The target is a nucleoside 2-deoxyribosyltransferase from Comamonadaceae, possibly a single domain of the enzyme. The site is a helix near its C-terminus, together with neighboring loops and a strand.

Target sequence: MRAMNADSLRPRVYLAGPDIFRPDHPAVFHELKRLCSASGLEGVAPSDAELDLAGASGGDEEARRICQGNIDLIRSCNGVIANLQCFRGLEPDSGTVFEVGFAVALDKPVFAYGVPAGSYAERVQAERPCSADAEGMLREQADGTEVEGRGQRLNLMLTGSTVLAADAADAIRRLALVLGAHAR

The starting design is a helical minibinder of 70 residues: PGDGEPLTDAELVRIGKEQVAEILAADPGATDDDFDRFAAAFKARYPETTDEVREVLKYFFFKLKREAAR

The predicted pose of the binder on its target:
């Protein structure tokens, strides 16, 4: 009887997050890829897209090519590790949120990290005056804007569609188990 | 370890995922409490079960529950 090699190609996971904007992003992604490899995964950074930006006729064309390249990378991956840290305010990076939503639509698991402690509503209240209306809905005092919460740590579209992990290593280990990868 | 090598987390997930699927096939309306009972029984049977494994089995429980509701 021929013994079959049980190992298959390593599952690939897209490393979403605002880390790509950091001056030290090569070191950040190198460490994330090391953690992925230790869990039997291939980590794929947004910068891994092979883009030809030469000859782009302006910023709009460059943006379209980058966007399409990242979309193509996500399509090629089995899951997503998403850094949902607050970015320039109370919300996570909008590009990262788009990539999460896209992966969710493709029925791919998304494991997220970097989410602040406490509920989203608590963090809004820490930034600006809020009060409950007559029906008990929390609203910003300045203009009555509703503060959605339901106790969620982020907007419910994110908490309802992803798994929130304690940190990047925890997210990677758990996603590896979901994808059937083996620790190395 | 008992009668050989201890089960790895990956092996525990494979076993538990199959058992979760059987629960939902028999009762598509299984609840969070039903999962908690399963998880306790699974931990009793496989004491090496980590919190990581438990949370992954919870992920599959609710994923399969959503699929069964279609």
């Amino acid at each position: 009887m021929r013994a079959m090699n049980a190992d298959s190609l390593r599952p690939r996971v897209y490393l979403a997050g605002p880390d790509i904007f950091r001056p030290d992003h090569p070191a950040v992604f190198h460490e994330l890829k090391r953690l992925c490899s230790a869990s039997g995964l291939e980590g794929v950074a947004p910068s891994d897209a092979e883009l030809d930006l030469a000859g782009a006729s302006g910023g709009d064309e460059e943006a379209r090519r980058i966007c399409q390249g990242n979309i193509d990378l996500i399509r090629s991956c089995n899951g997503v590790i998403a850094n949902l840290q607050c970015f320039r305010g109370l919300e996570p990076d909008s590009g990262t949120v788009f990539e999460v939503g896209f992966a969710v639509a493709l029925d791919k698991p998304v494991f997220a990290y970097g989410v602040p402690a406490g509920s989203y509503a608590e963090r809004v209240q820490a930034e600006r005056p809020c009060s409950a209306d007559a029906e008990g809905m929390l609203r910003e005092q300045a203009d009555g804007t509703e503060v959605e919460g339901r106790g969620q740590r982020l907007n419910l579209m994110l908490t309802g569609s992803t798994v929130l992990a304690a940190d990047a290593a925890d997210a990677i280990r758990r996603l590896a188990l979901v994808l059937g990868a083996h620790a190395r | 370890p008992g009668d050989g090598e201890p089960l790895t987390d990956a092996e525990l997930v494979r076993i538990g995922k199959e058992q979760v699927a059987e629960i939902l096939a028999a009762d598509p309306g299984a609840t969070d409490d039903d999962f908690d009972r399963f998880a306790a029984a699974f931990k009793a049977r496989y004491p090496e079960t980590t919190d990581e494994v438990r949370e992954v089995l919870k992920y599959f429980f609710f994923k399969l529950k959503r699929e069964a509701a279609r």

All structures here are models, and every effect on binding is predicted from them rather than measured.

The target helix presents charged R173 and R174 beside nonpolar L177 and V178. The binder meets it with helix 1, which carries D9 and V13, and helix 3, which carries E52, V56, Y59 and F60. Below, residues numbered above 100 belong to the target and all others to the binder. Each variant is made from, and compared with, the parent sequence, meaning the best design so far.

What happens with D9E/A10L/F60L? In the parent sequence, D9 rests against target L177, A10 grazes L177, A181 and H182, and F60 lies on V178. Computed binding goes down, and the starting design stays. E9 keeps L177 and adds a salt bridge to R173, L10 reaches G180 and H182, and Y59 picks up F111, but L60 almost loses V178. That loss may outweigh the gains, although the three replacements cannot be judged separately here.

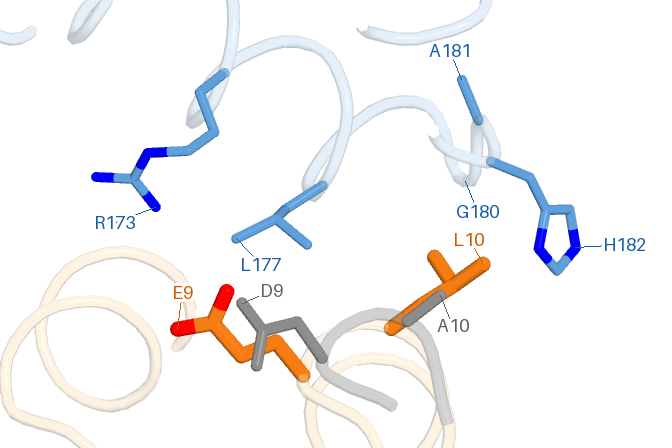
A10L and D9E are shown near R173, L177, G180 and H182, with old side chains in gray, new ones in orange and target residues in blue. Dashes in these pictures mark polar contacts in a single prediction; the description keeps to bonds found in a majority of the models.

How does Y59F fare, removing the hydroxyl from a ring that touches target V163 and V178? It ranks lower and is set aside. F59 retains both valines and also meets P109 and F111, so the contacts do not explain the result. Touching more residues is no guarantee of a better prediction.

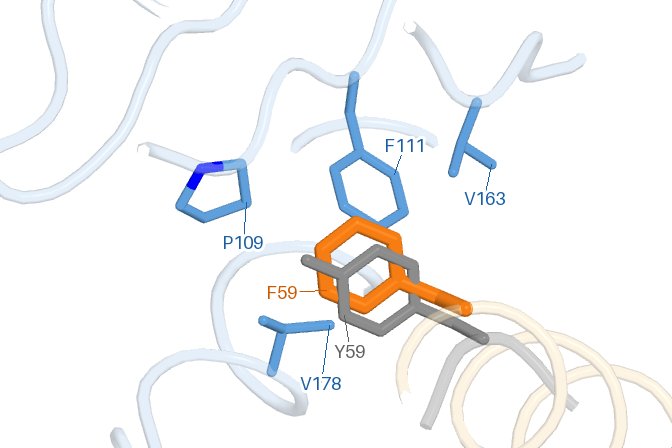
Y59F is shown with target P109, F111, V163 and V178.

What about A10V/V56Y/F60K? A10 sits at the rim of the interface, V56 nestles among target R174, L177 and V178, and F60 also covers V178. The calculation strongly disfavors this variant, and it is dropped. No reliable bound arrangement emerges, so there are no new contacts to read. A bulky ring at 56 and a charge at 60 could each disturb the nonpolar patch.

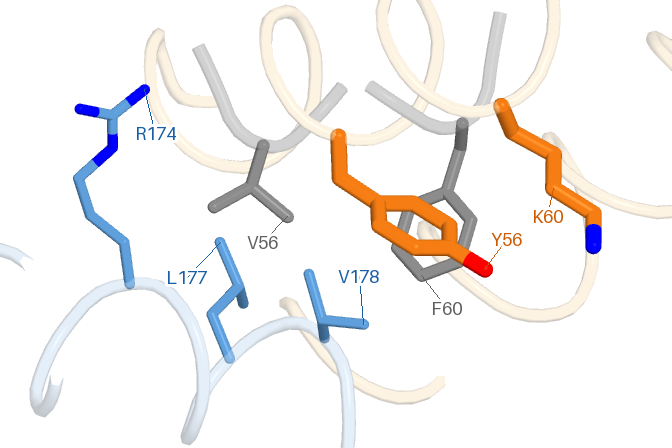
V56Y and F60K appear beside target R174, L177 and V178.

Does it matter if E52D shortens an acidic side chain by one carbon? E52 lies along target R173 and R174, forms a salt bridge with R173, and sits near the like charge of D170. The replacement is predicted to strengthen binding and enters the parent sequence. D52 pairs with both arginines, while binder E55 now leans on R174. Although D170 remains close, the shorter side chain probably holds its carboxylate where the two positive groups can share it.

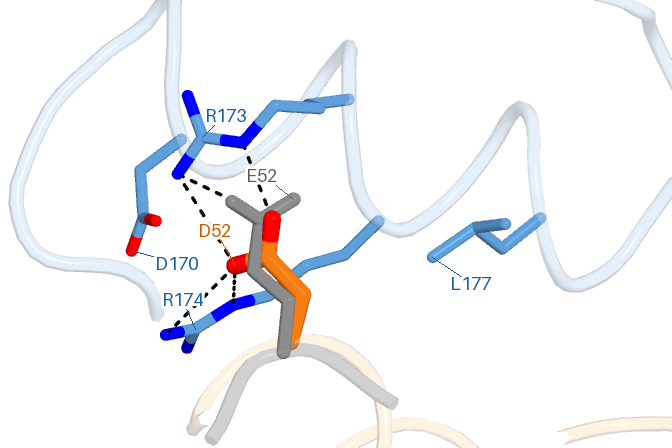
E52D is shown among target D170, R173, R174 and L177.

What does V56Y do alone, exchanging the valine that contacts target R174, L177 and V178 for an aromatic residue? It ranks far worse, and V56 stays. The binder cannot be placed on the target with any certainty. This replacement is thus enough to cause a large drop without help from positions 10 and 60, probably because the space against the target helix is too shallow for tyrosine.

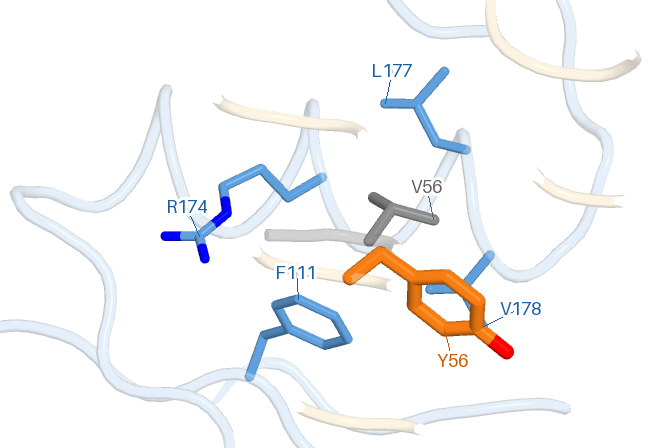
V56Y is drawn with target F111, R174, L177 and V178.

Where does A10R/D52T/F60I rank? A10 only brushes target L177, D52 bridges R173 and R174, and F60 contacts V178. It ranks below the parent sequence, which is retained. R10 lies against H182 and hydrogen-bonds to it, but T52 makes only glancing contact, I60 has no lasting partner, and E55 leaves R174. One hydrogen bond at the rim seems a poor exchange for the salt bridges and nonpolar packing.

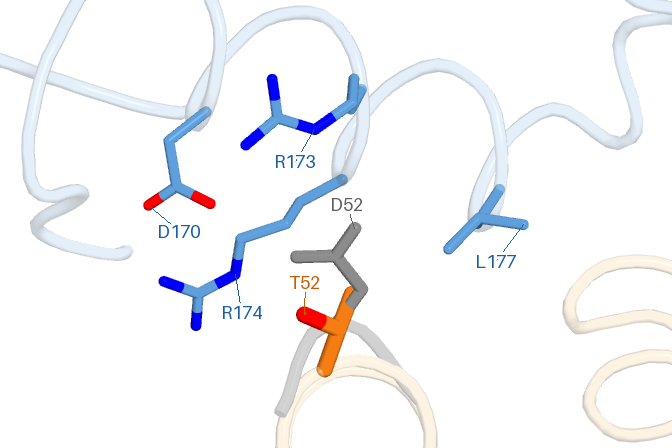
D52T appears with target D170, R173, R174 and L177.

How does the interface respond to V13E/F60Q/R70K? V13 touches target L177 and F60 touches V178, while R70, at the end of the binder, has no consistent partner. Computed binding falls sharply, and none of the three is kept. The model offers no dependable complex. A plausible cause is that glutamate and glutamine must give up water to sit against nonpolar side chains that offer no hydrogen bonds in return.

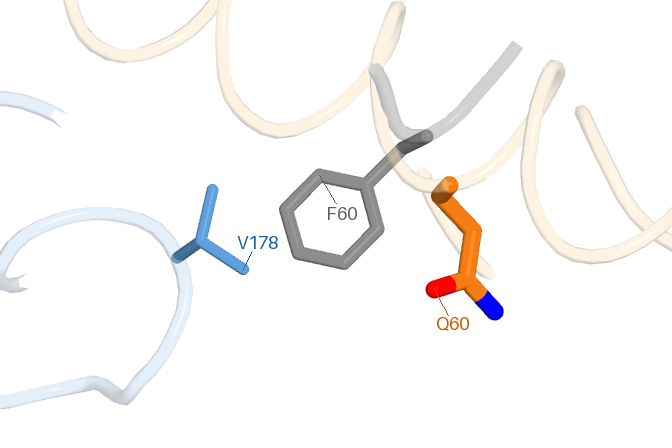
F60Q is shown next to target V178.

What follows from D52N, which keeps the size but removes the charge of the residue paired with target R173 and R174? The variant is predicted to weaken binding, so D52 remains. N52 still touches R174 and hydrogen-bonds to it, but both salt bridges are gone. Because asparagine and aspartate are so alike in shape, this comparison points to the charge itself as useful.

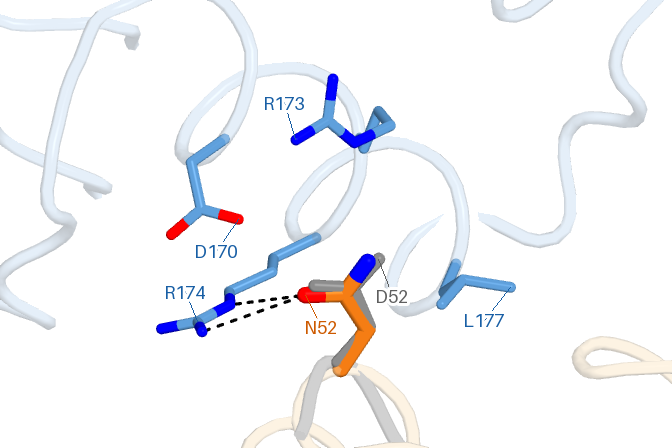
D52N is drawn among target D170, R173, R174 and L177.

And D52Q, which puts a longer amide in place of the aspartate bridging those two arginines? It ranks lower and is not carried forward. Q52 hydrogen-bonds to target D170 and R173 and lies along both arginines. A neutral side chain avoids repulsion from D170, yet that relief apparently does not repay the lost attraction to the positive pair.

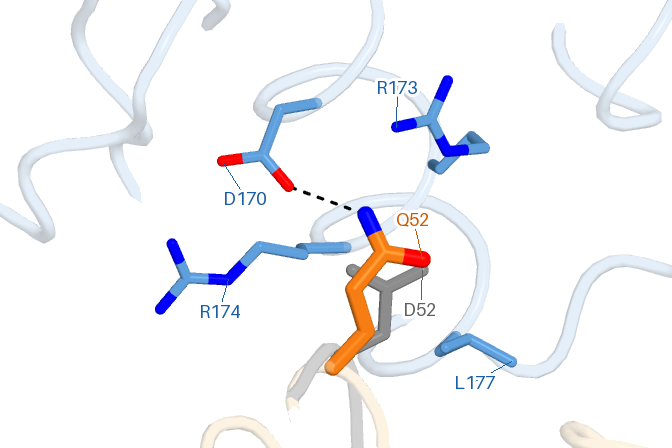
D52Q is shown with target D170, R173, R174 and L177.

What is the effect of A10L by itself, at a position where alanine scarcely reaches target L177? Computed binding goes up, and L10 joins D52 in the parent sequence. The leucine settles against L177 and G180, and D52 is no longer close to D170. The larger side chain probably buries more nonpolar surface at the end of the target helix. This suggests that D9E or F60L was the burden in the first variant, although that variant also had E52.

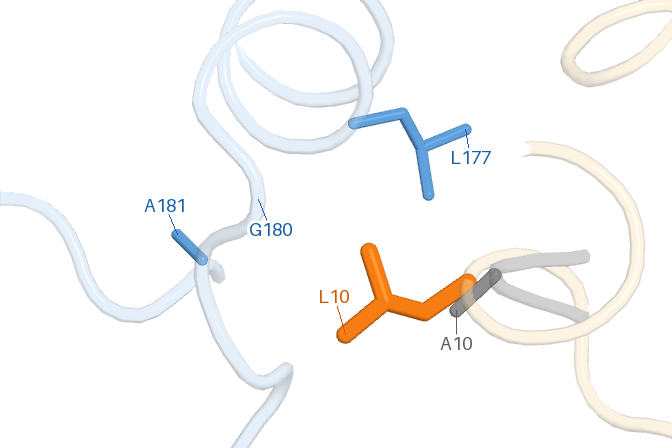
A10L appears beside target L177, G180 and A181.

What does T8L do in the loop just before helix 1, where threonine makes no regular contact with the target? It is strongly disfavored by the calculation, and T8 is retained. L8 finds no partner either, but the binder shifts on the target and D52 loses its salt bridge to R174. Threonine often caps the start of a helix, so losing such a cap might alter how helix 1 sits. The contacts alone do not establish that.

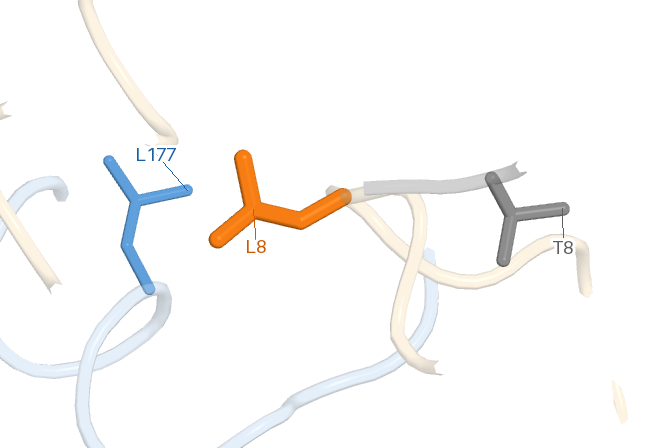
T8L is shown near target L177, with the parent binder overlaid on the variant's pose.

How about L24V, which trims a helix 1 residue that has no sustained contact with the target? The ranking is essentially unchanged, and the parent sequence keeps L24. V24 is also away from the interface, and the binder appears to tolerate either nonpolar side chain there.

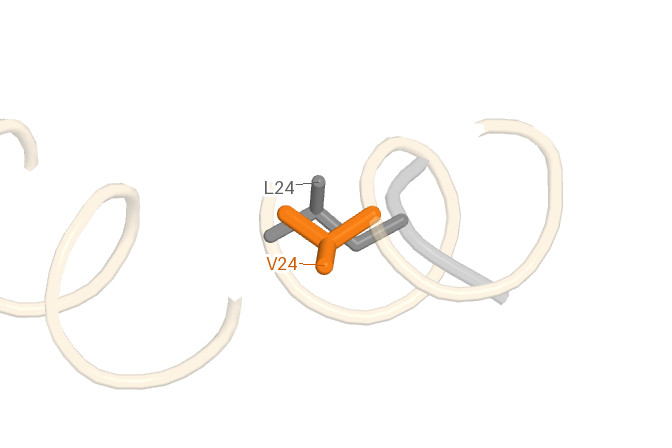
L24V is shown with no target residue close enough to draw.

What comes of reversing a charge with K58E, on a helix 3 lysine that does not engage the target? This variant ranks worse and is discarded. E58 stays out of contact too, but D52 is again near the like charge of target D170. An indirect electrostatic effect or a small adjustment of helix 3 could be responsible.

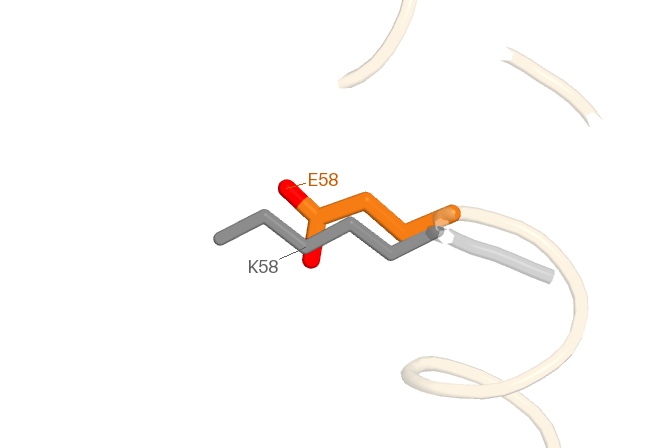
K58E is drawn on the binder, with no target residue in range.

Where does V56W lead, placing tryptophan where valine meets target R174, L177 and V178? It is predicted to weaken binding greatly, so valine stays. As with tyrosine, no trustworthy placement of the binder results. The two aromatic replacements together suggest that the helices approach too closely here to admit a ring.

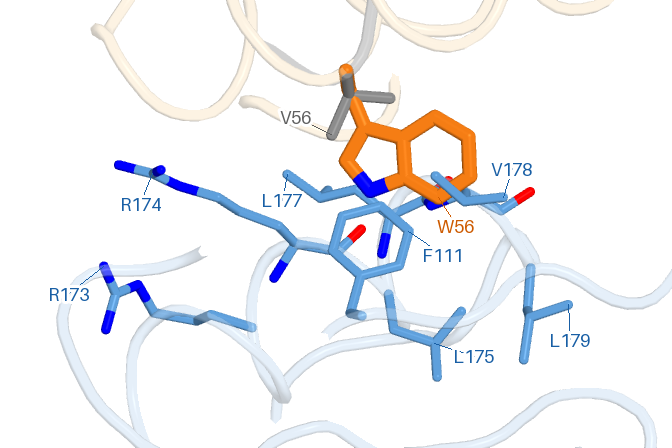
V56W is overlaid on the parent's pose, with target residues including F111, R174, L177 and V178.

With L10 now present, how does D52Q compare with the aspartate that pairs with target R173 and R174? It ranks far lower, and D52 is kept. Q52 again trades the salt bridges for hydrogen bonds to D170 and R173. In addition, L10 loses L177 and Y59 loses the contact it has with P109 in this parent sequence. The charged pairing may therefore help to seat other parts of the interface.

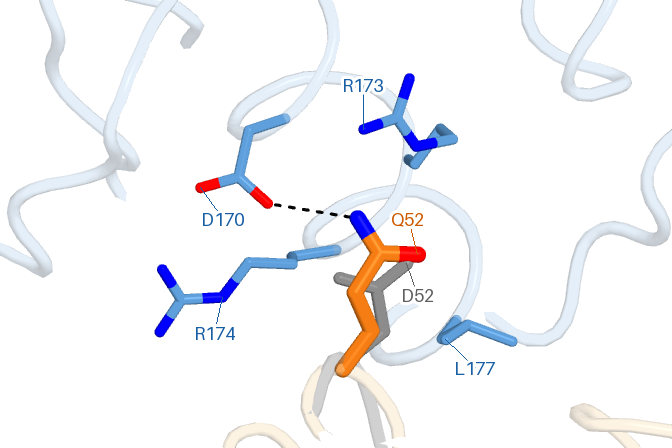
D52Q appears among target D170, R173, R174 and L177.

What do three aromatic replacements, L10H/V13Y/R70H, bring? L10 contacts target L177 and G180, V13 contacts L177, and R70 just skims D107. Computed binding goes down, leaving the parent sequence as it is. H10 keeps the leucine's partners, adds H182 and hydrogen-bonds to the backbone of A181. Y13 spans L177 and V178, and D52 gains packing against R173. However, F60 loses V178, and H70 has no stable contact. The tyrosine may displace F60, but no variant tests it alone.

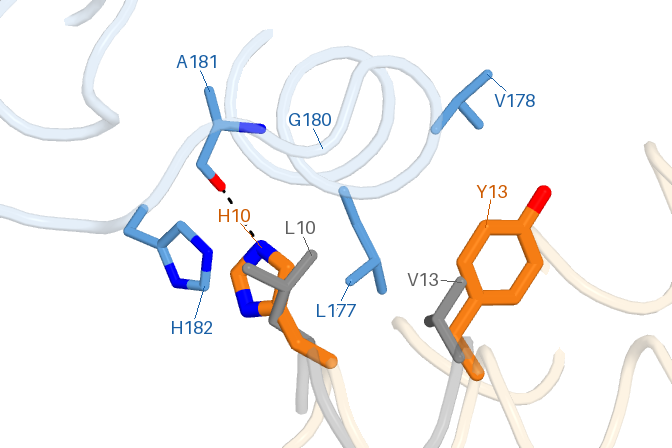
L10H and V13Y are shown with target L177, V178, G180, A181 and H182.

How does L24V/F62H/L64F rank, given that none of the three original residues is in steady contact with the target? It ranks higher, and all three replacements pass into the parent sequence. The new side chains also stay off the target, so their contacts do not explain the gain. Since L24V alone makes no clear difference, the benefit presumably involves F62H, L64F or the combination, perhaps through the binder's own packing.

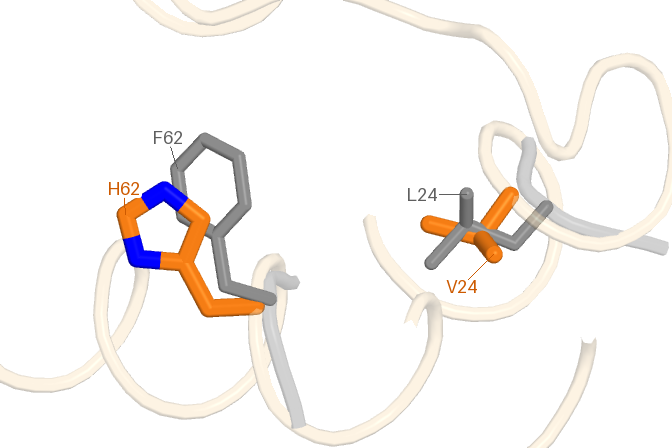
L24V and F62H are shown without target residues, none being near enough to draw.

What results from D51N/V56L/R70K? In this parent sequence, D51 grazes target R174, V56 sits against R174, L177 and V178, and R70 forms a salt bridge with D107. The variant ranks far worse and is not adopted. K70 preserves the bridge, N51 has no regular contact, and L56 keeps L177 and V178 but exchanges R174 for F111. D52 also loses its bridge to R174, E55 leaves that arginine, and Y59 leaves P109. Leucine may push helix 3 out of position, in keeping with the other large residues tried at 56, though the accompanying replacements could contribute.

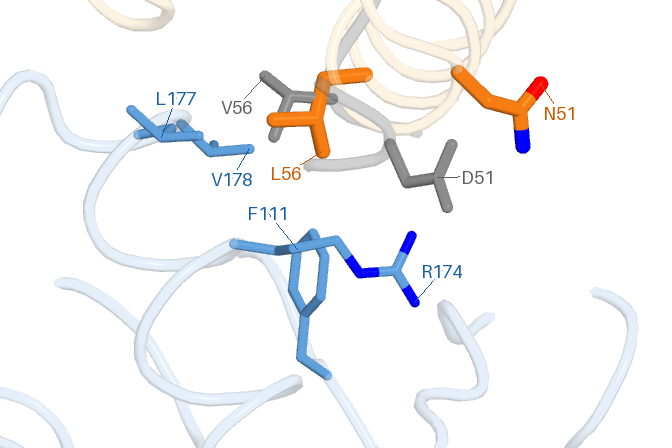
V56L and D51N appear with target F111, R174, L177 and V178.

The best design overall carries A10L/L24V/E52D/F62H/L64F, ranks far better than the start and has a confidently predicted interface.

Its sequence is: PGDGEPLTDLELVRIGKEQVAEIVAADPGATDDDFDRFAAAFKARYPETTDDVREVLKYFFHKFKREAAR

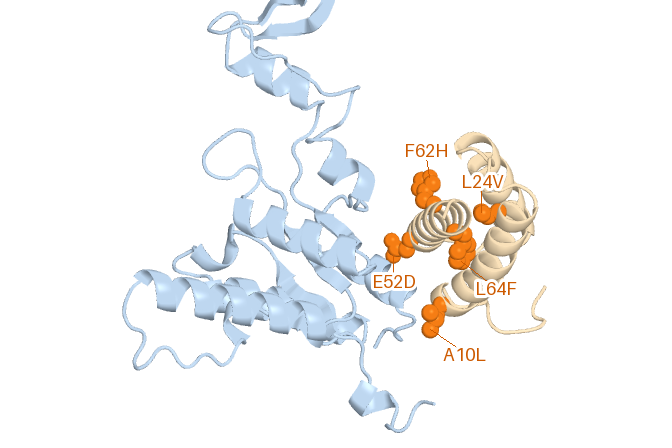
The whole final complex is shown with the target in pale blue, the binder in pale orange and the side chains that differ from the start as orange spheres.

Against this target, the predictions favor a close-fitting nonpolar surface over L177 and V178, with a short acid beside it. On binder helix 3, that means aspartate at 52 to pair with target R173 and R174, compact valine at 56, and tyrosine at 59 against P109, F111, V163 and V178. F60 also covers V178, and every variant that replaces it ranks lower, although none changes it alone. On helix 1, leucine is favored over alanine at 10, where it reaches L177, G180 and H182, while D9 and V13 flank L177. The best design also has E55 against R174 and R70 paired with D107.

The calculation disfavors neutral residues at 52, larger side chains at 56 and, less certainly, polar residues at 13 and 60. Positions off the interface deserve care as well: the predictions favor keeping T8 and K58, and taking V24, H62 and F64 together.